# Fitting a minibinder to the charged loops of YhfK

How do you grip a surface where acids, bases and aromatic rings sit side by side, largely on loops? Covering a ring can pay, but covering a charge costs it its water, and the binder must offer something in return. That is the problem posed by this site on YhfK, a putative bacterial sugar epimerase. Every structure and effect on binding below is computed by a model, not measured.

The target: MNISVIGAHGSIARSLTHLLKKQGHEVRGLVRKESQFDDVRSDGAEPVLCDIESVGPEDLDTALAKSDVVVFAAGAGPGSGVERKHSVDRDGAIKSVDSAVRIGADRFLIISSMGADSPPSDDDSFSVYLRAKAAADDAARSAKIASTIIRPGKLTDEEPTGRVRASSSVERGEIPRRDVAAVLADLIDGNKGREQTFELISGTTPIPEALQAS

The starting minibinder: QTIAEIFDKFFSRSDLSDELREDIKSLQKKAEKLSASSSSSSSSNELMDILYFVDQEINDDDY

A model of the two together, with the target as the first chain:
Amino acid sequence: MNISVIGAHGSIARSLTHLLKKQGHEVRGLVRKESQFDDVRSDGAEPVLCDIESVGPEDLDTALAKSDVVVFAAGAGPGSGVERKHSVDRDGAIKSVDSAVRIGADRFLIISSMGADSPPSDDDSFSVYLRAKAAADDAARSAKIASTIIRPGKLTDEEPTGRVRASSSVERGEIPRRDVAAVLADLIDGNKGREQTFELISGTTPIPEALQAS
Amino acid sequence: QTIAEIFDKFFSRSDLSDELREDIKSLQKKAEKLSASSSSSSSSNELMDILYFVDQEINDDDY
Repeated sequence: MNISVIGAHGSIARSLTHLLKKQGHEVRGLVRKESQFDDVRSDGAEPVLCDIESVGPEDLDTALAKSDVVVFAAGAGPGSGVERKHSVDRDGAIKSVDSAVRIGADRFLIISSMGADSPPSDDDSFSVYLRAKAAADDAARSAKIASTIIRPGKLTDEEPTGRVRASSSVERGEIPRRDVAAVLADLIDGNKGREQTFELISGTTPIPEALQAS
Repeated sequence: QTIAEIFDKFFSRSDLSDELREDIKSLQKKAEKLSASSSSSSSSNELMDILYFVDQEINDDDY
């Protein structure tokens, strides 16, 4: 399959690219800086320069053209203010799913967050971040495309276990970034969870089994 | 990891704007109030979500 990853220089996205290439898929990695191209190539993807914050719909459609699968893995970087939570985490995701619909992609996947079902109404960056994720999730669910929403708990850089707990609702917990990547890869390659929202933490169930039982 | 340790790690960054620094200080006060409360699972979840968010804000990457 032809798979486009938006935010392809992120840790989860780079691990996902490696897994998708091992599965025999063609991967295109959208990044906002040319300085990130060598890393994307080393992961096995074709880099495409695209700043999801500022890109217009025609240029985004060109960047994503002929994708079977679109993965939104972008987020406002550390030290960003409220405005980038709006322009990247919310608006960037909405642009991406709208583009996936326009180009006729088969499915859309997004990395969201636990807490997005009941975001607080406060004005702090945490509350704005969760409301941005909630709005992105709502847009993905409402779009005329099969959309999968992953809501991980606390992301860690620990070694992957290959074992998770995945359901519409799970307790708060942690998960290695490389296990989130492995979940996304299994959903894509196995054509699973096409219209589902998963909360996701480390657990005791092997990933292929956990995703069938959700 | 304590609430203080997570927030101290965030504040050690040199690239923080004054606006963001004040916002995260306000989040620290909210987290400390929630920790002191201990009265519901909803408060415990919100505290954990704040701590996960702040820890994520320390990292330099997209997802």

The binder's second helix lies along target Asp122, Asp124 and Ser125. Its third helix meets target Phe126, Tyr129, Lys85 and Arg172, and its tail reaches the target's glycine-rich loops. Each mutant is made from, and compared with, the best design so far, called the template.

## The tail and the third helix

Asp60Tyr + Asp61Ala is worth a look, because it leaves predicted binding about where it was. Binder Asp60 rests against target Pro78, whereas the larger tyrosine only grazes it. Position 61 stays at the fringe, with alanine brushing target Pro78 and Arg177. Neither new side chain finds a firm partner, and the template stays.

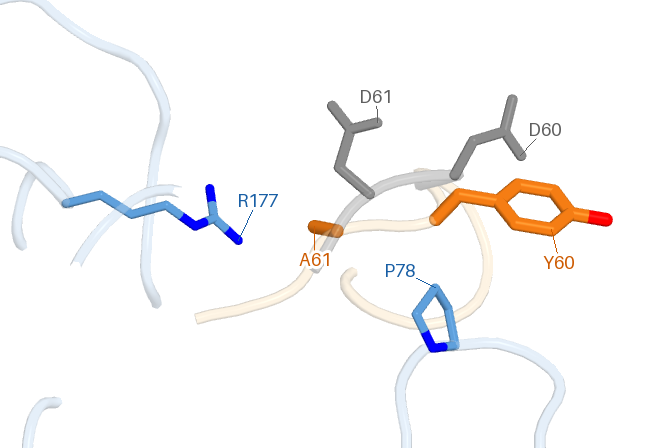
Asp60Tyr + Asp61Ala near target Pro78 and Arg177, with the old binder laid onto the new pose, old side chains gray, new ones orange and target residues blue. Dashes in these pictures mark polar contacts in a single prediction; the text goes by what most predictions agree on, which may be fewer bonds.

Next is Asp49Asn + Tyr52Gln + Asp60Lys + Asp61Pro. Predicted verdict: a greatly impaired binder. In the template, Asp49 forms a salt bridge with target Arg172, and Tyr52 lies on target Gly153 and Lys154. The mutant gives up that charge and that ring while altering the tail. The model cannot place it reliably, and no single replacement can be blamed.

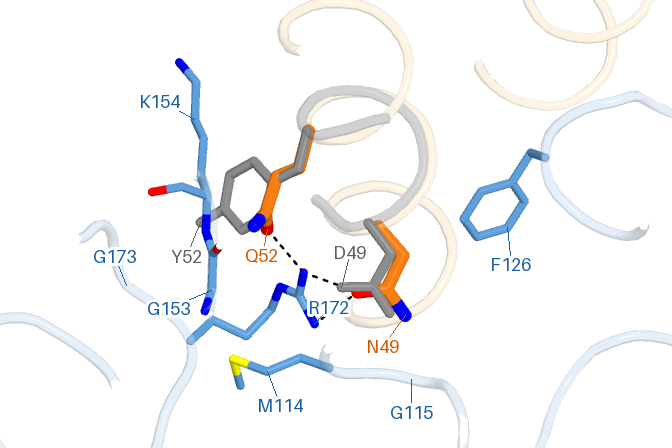
Asp49Asn + Tyr52Gln among target Phe126, Gly153, Lys154 and Arg172.

With Asp60Gly, binding rises, according to the model. Glycine only skims target Pro78 and Arg177, so the gain is unlikely to come from its own contacts. It can adopt backbone angles that other residues find difficult, which may help the tail settle. Further up the chain, binder Tyr52 gains contact with target Arg172. This mutant becomes the template.

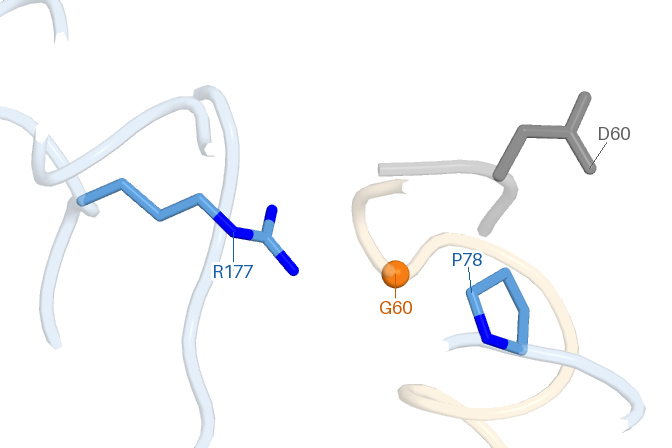
Asp60Gly beside target Pro78 and Arg177, with the old binder laid onto the new pose.

Phe53Val + Gln56Val gives a far looser predicted binder than the template. Binder Phe53 nestles among target Lys85, Ser125, Phe126 and Tyr129, while Gln56 now makes only glancing contacts. Valine is short and branches close to the backbone, so it may both underfill the ring's space and weaken the helix. No dependable pose is available to check either idea.

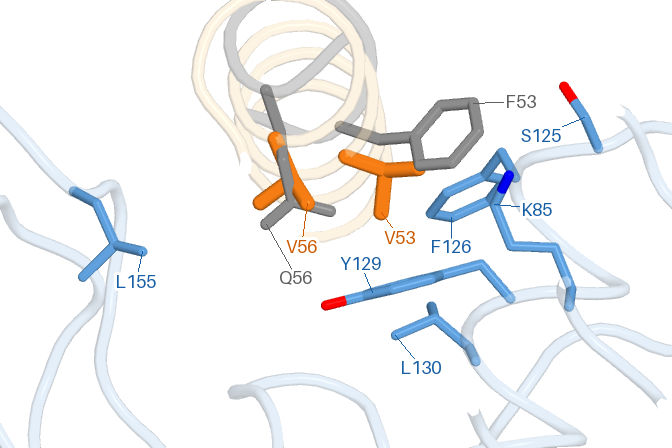
Phe53Val + Gln56Val with target Lys85, Phe126, Tyr129 and Leu155.

Glu46Asp + Asp61Pro deserves a look, because it impairs predicted binding. The shorter acid at binder position 46 loses a light touch on target Pro120. Proline at 61 sits against target Ser11 and Arg177 but lacks the hydrogen bond that Asp61 now makes to the Ser11 backbone. Binder Tyr52 also leaves target Arg172. Any of these losses could contribute.

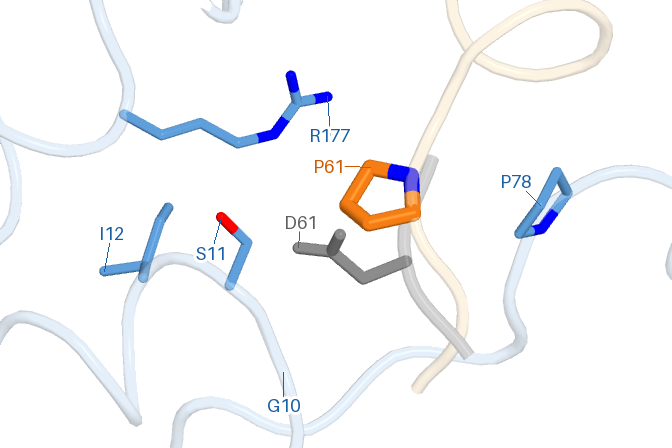
Asp61Pro near target Gly10, Ser11 and Arg177.

## Around target Ser125 and Phe126

For Asp23Phe + Phe53Tyr, the computed verdict is an impaired binder. Binder Asp23 hydrogen-bonds to both the side chain and backbone of target Ser125, whereas phenylalanine can only lean on it. Tyr53 keeps the old ring's neighbors and makes its own hydrogen bonds to that serine. These apparently do not compensate for the other changes, which include binder Leu20 leaving target Gly79 and binder Tyr52 losing target Arg172 and Gly173.

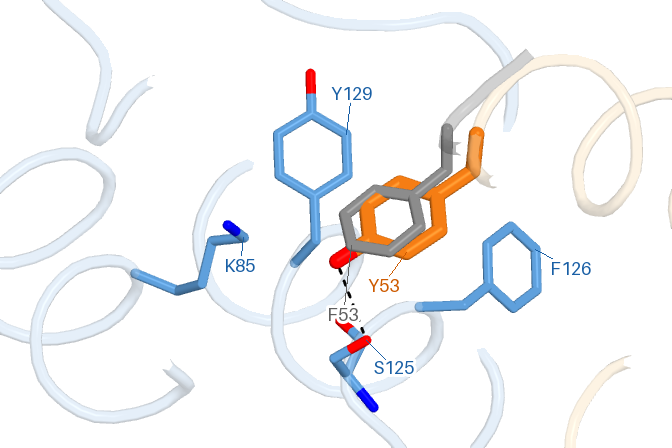
Phe53Tyr among target Lys85, Ser125, Phe126 and Tyr129.

Try Phe53Leu + Asn59Glu, and modelled binding drops steeply. Leucine is hydrophobic, but lacks the flat face that binder Phe53 offers target Phe126 and Tyr129. Binder Asn59 hardly reaches target Arg177, making the lost ring the likelier culprit. Still, the replacements come together, and the mutant has no trustworthy pose.

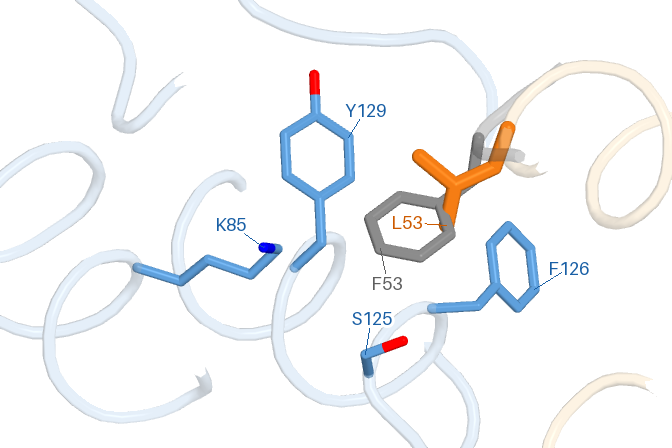
Phe53Leu with target Lys85, Ser125, Phe126 and Tyr129.

The mutant Asp49His + Asp61Tyr is predicted to bind far more loosely than the template. It removes two engaged binder acids: Asp49, paired with target Arg172, and Asp61, bonded to the backbone of target Ser11. Bulkier, mostly neutral rings are plausibly poor substitutes, though the model cannot say with confidence where they end up.

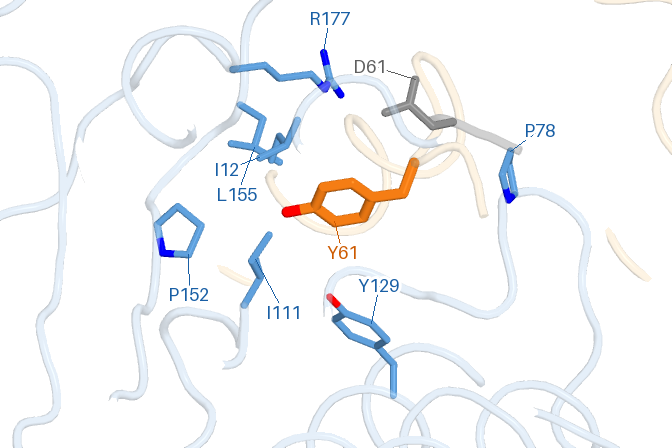
Asp61Tyr with target Ile12, Pro78, Tyr129, Leu155 and Arg177.

Leu20Lys + Asp23Lys merits attention, because it severely impairs predicted binding. Lysines might seem suited to the neighborhood of target Asp124, yet binder Lys23 finds no lasting partner, and the hydrogen bonds to target Ser125 disappear. Lys20 only grazes target Gly79, and binder Tyr52 loses target Arg172 and Gly173. A nearby opposite charge seems a poor trade for well-placed hydrogen bonds.

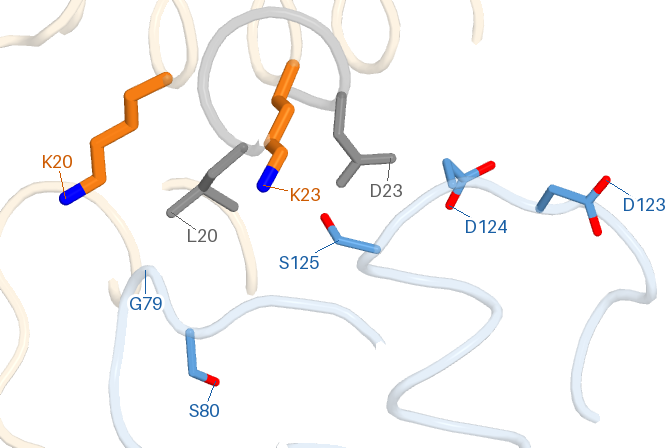
Leu20Lys + Asp23Lys near target Gly79, Asp124 and Ser125.

Next is Ile50Trp. Predicted verdict: a greatly impaired binder. Binder Ile50 sits against target Phe126, and with tryptophan there the model finds no convincing arrangement of the complex. This replacement comes alone, so the effect belongs to it. The likely reason is that the double ring is too large for the space.

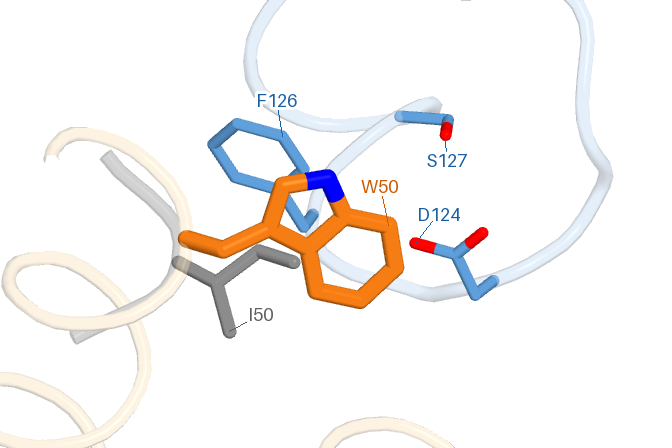
Ile50Trp beside target Asp124, Phe126 and Ser127.

With Ile50Leu + Phe53Tyr, binding rises in the model. Leucine keeps the contact with target Phe126 at the same size but with a different shape. Tyr53 preserves the aromatic packing and adds a hydrogen bond to target Ser125. Binder Lys30 settles against target Asp124 and Phe126, and binder Glu46 against target Pro120, although binder Leu27 leaves Phe126.

Tyr53 also appeared in an impaired mutant alongside Asp23Phe, so its company seems to matter, and neither replacement here earns sole credit. Both enter the template.

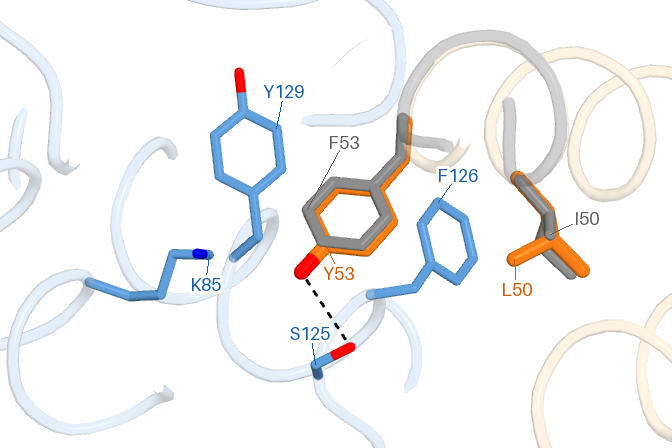
Ile50Leu + Phe53Tyr against target Lys85, Ser125, Phe126 and Tyr129.

## The target's arginines and the binder's edges

Arg13Lys + Ser26Ile + Asn45Asp + Gln56Glu yields a tighter predicted binder than the template. Two neutral amides become acids of similar shape, and each gains a salt bridge: binder Asp45 with target Arg172, and binder Glu56 with target Arg177. Ile26 merely brushes target Asp124, and binder position 13 has no regular contact before or after. The new charge pairs are the most plausible explanation, though neither is tested alone. All four replacements carry forward.

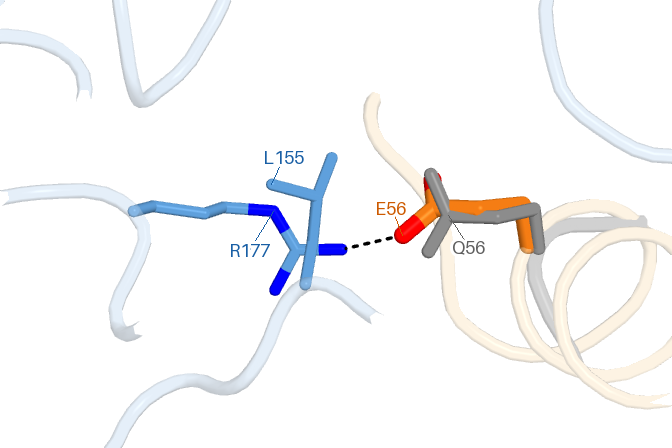
Gln56Glu near target Leu155 and Arg177.

Ile26Gln + Tyr53Glu + Asp55His + Asp62Arg is instructive, because it sharply impairs predicted binding. Binder Asp62 pairs with target Arg32, so arginine there could turn attraction into repulsion. The binder also loses its ring at 53 and the acid lying against target Lys154. With no reliable pose, these possible costs cannot be separated.

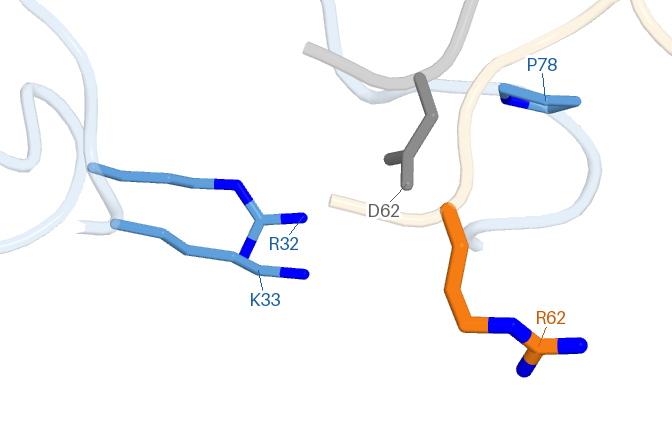
Asp62Arg near target Arg32, Lys33 and Pro78, with the mutant laid onto the earlier design's pose.

For Ser42Ala, the computed verdict is an equivalent binder. This position on the binder's third helix makes no sustained contact with the target as either residue. Alanine generally favors helices, but no benefit shows here, and the template keeps serine.

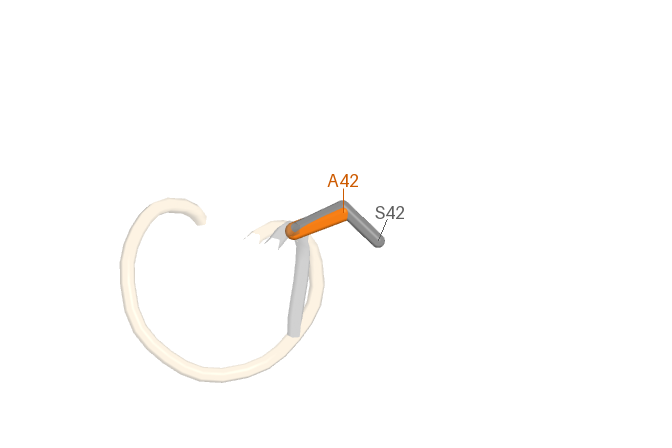
Ser42Ala, with no target residue close enough to draw.

Try Glu46Tyr + Asp49Asn + Glu57Gln + Asp61Ser, and predicted binding drops. Four binder acids become neutral. Tyr46 retains contact with target Pro120 and Phe126, but Asn49 loses the salt bridge to target Arg172, and Gln57 the one to target Lys85. Ser61 lacks the hydrogen bond to target Ser11, and binder Asp62 parts from target Arg32. Together, the losses suggest that polarity cannot stand in for charge along this face.

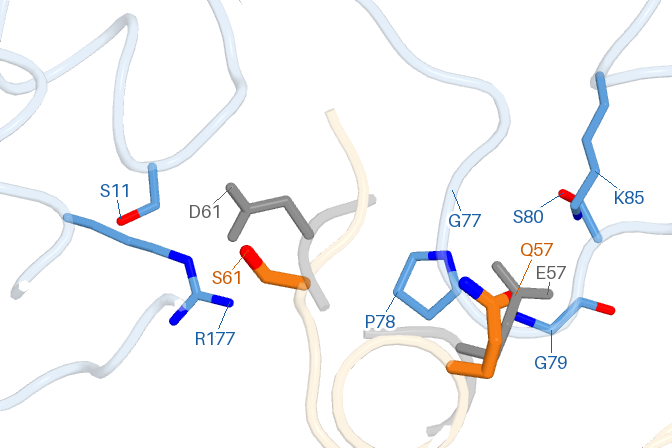
Glu57Gln + Asp61Ser with target Ser11, Pro78, Gly79 and Lys85.

## The glycine-rich loops and the helix faces

Leu27Trp + Tyr52Asp + Gly60Phe + Tyr63Val is expected to bind far more loosely than the template. Binder Tyr52 spans target Gly153, Lys154 and Arg172, while binder Tyr63 lies over target Gly10, Ala74, Gly75 and Gly77. Flat rings suit the exposed backbone around glycines, and both are removed as bulk arrives at 27 and 60. The mutant cannot be positioned confidently, so the cause remains open.

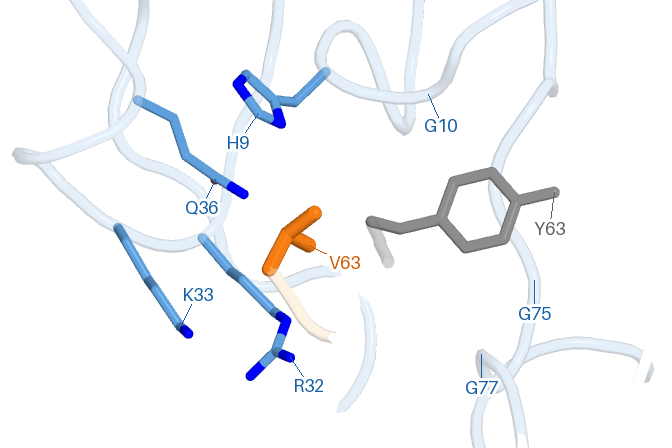
Tyr63Val near target Gly10, Arg32, Gly75 and Gly77, with the mutant laid onto the earlier design's pose.

Leu20Gln + Ile24Leu is worth a look, because it hardly moves predicted binding. Glutamine still rests on target Gly79, and binder position 24 remains without a steady target partner. Binder Glu57 loses a hydrogen bond to the Gly79 backbone at no evident net cost. Position 20 apparently need not be hydrophobic, but the template is unchanged.

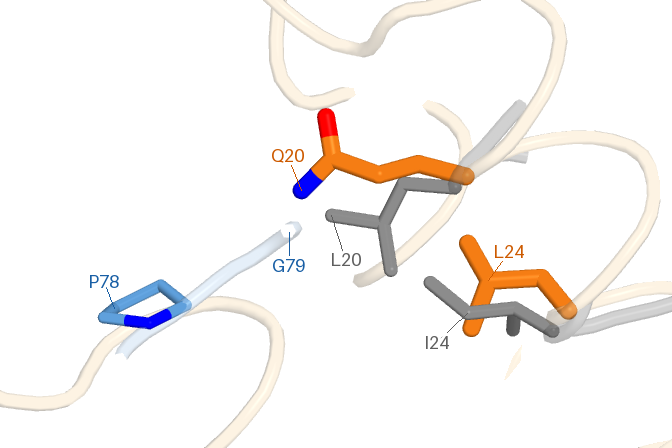
Leu20Gln + Ile24Leu near target Pro78 and Gly79.

Next is Leu27Phe + Asp49Pro. Predicted verdict: a greatly impaired binder. Phe27 adds contact with target Phe126, Pro49 reaches target Met114 and Leu130, and binder Asp62 gains a salt bridge to target Lys33. However, position 49 no longer pairs with target Arg172, binder Asp23 loses its hydrogen bond to the side chain of target Ser125, and binder Leu20 and Glu46 lose packing. Proline probably also distorts the third helix, since it cannot donate a backbone hydrogen bond.

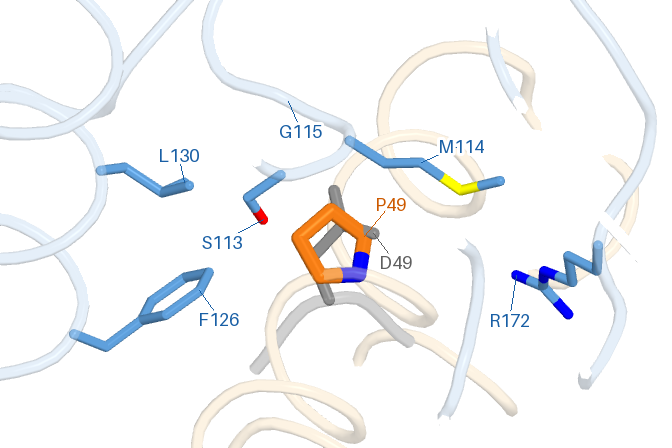
Asp49Pro among target Met114, Phe126, Leu130 and Arg172.

## The whole interface

The best design carries Arg13Lys + Ser26Ile + Asn45Asp + Ile50Leu + Phe53Tyr + Gln56Glu + Asp60Gly. It is predicted to bind far better than the start, with a confidently modelled interface.

Its sequence: QTIAEIFDKFFSKSDLSDELREDIKILQKKAEKLSASSSSSSSSDELMDLLYYVDEEINGDDY

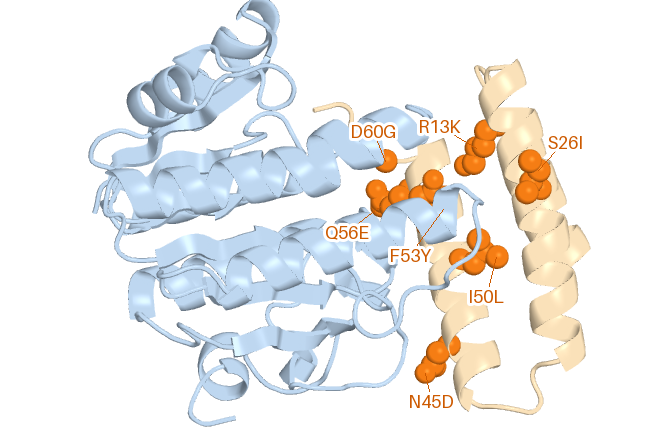
The final complex, with the target pale blue, the binder pale orange and side chains that differ from the start as orange spheres.

The predictions favor a snug center around target Phe126: an aromatic ring at binder position 53 and a medium-sized aliphatic side chain at 50, with tyrosine and leucine the best pair tried. Binder Tyr52 and Tyr63 cover glycine-containing loops, though neither is tested alone, and glycine is favored at 60.

Around that center, the predictions favor binder acids facing target bases: Asp45 and Asp49 with Arg172, Glu56 with Arg177, Glu57 with Lys85, and Asp62 with Arg32. Binder Lys30 answers the acidic patch at target Asp122 and Asp124, while binder Asp23 and Asp61 supply hydrogen bonds to target Ser125 and Ser11, respectively.

The clearest thing to avoid is tryptophan at binder position 50. Judging from combined replacements, the predictions also disfavor removing the ring at 53, putting proline at 49, giving up Asp23, or neutralizing or reversing the acids that meet the target's positive charges.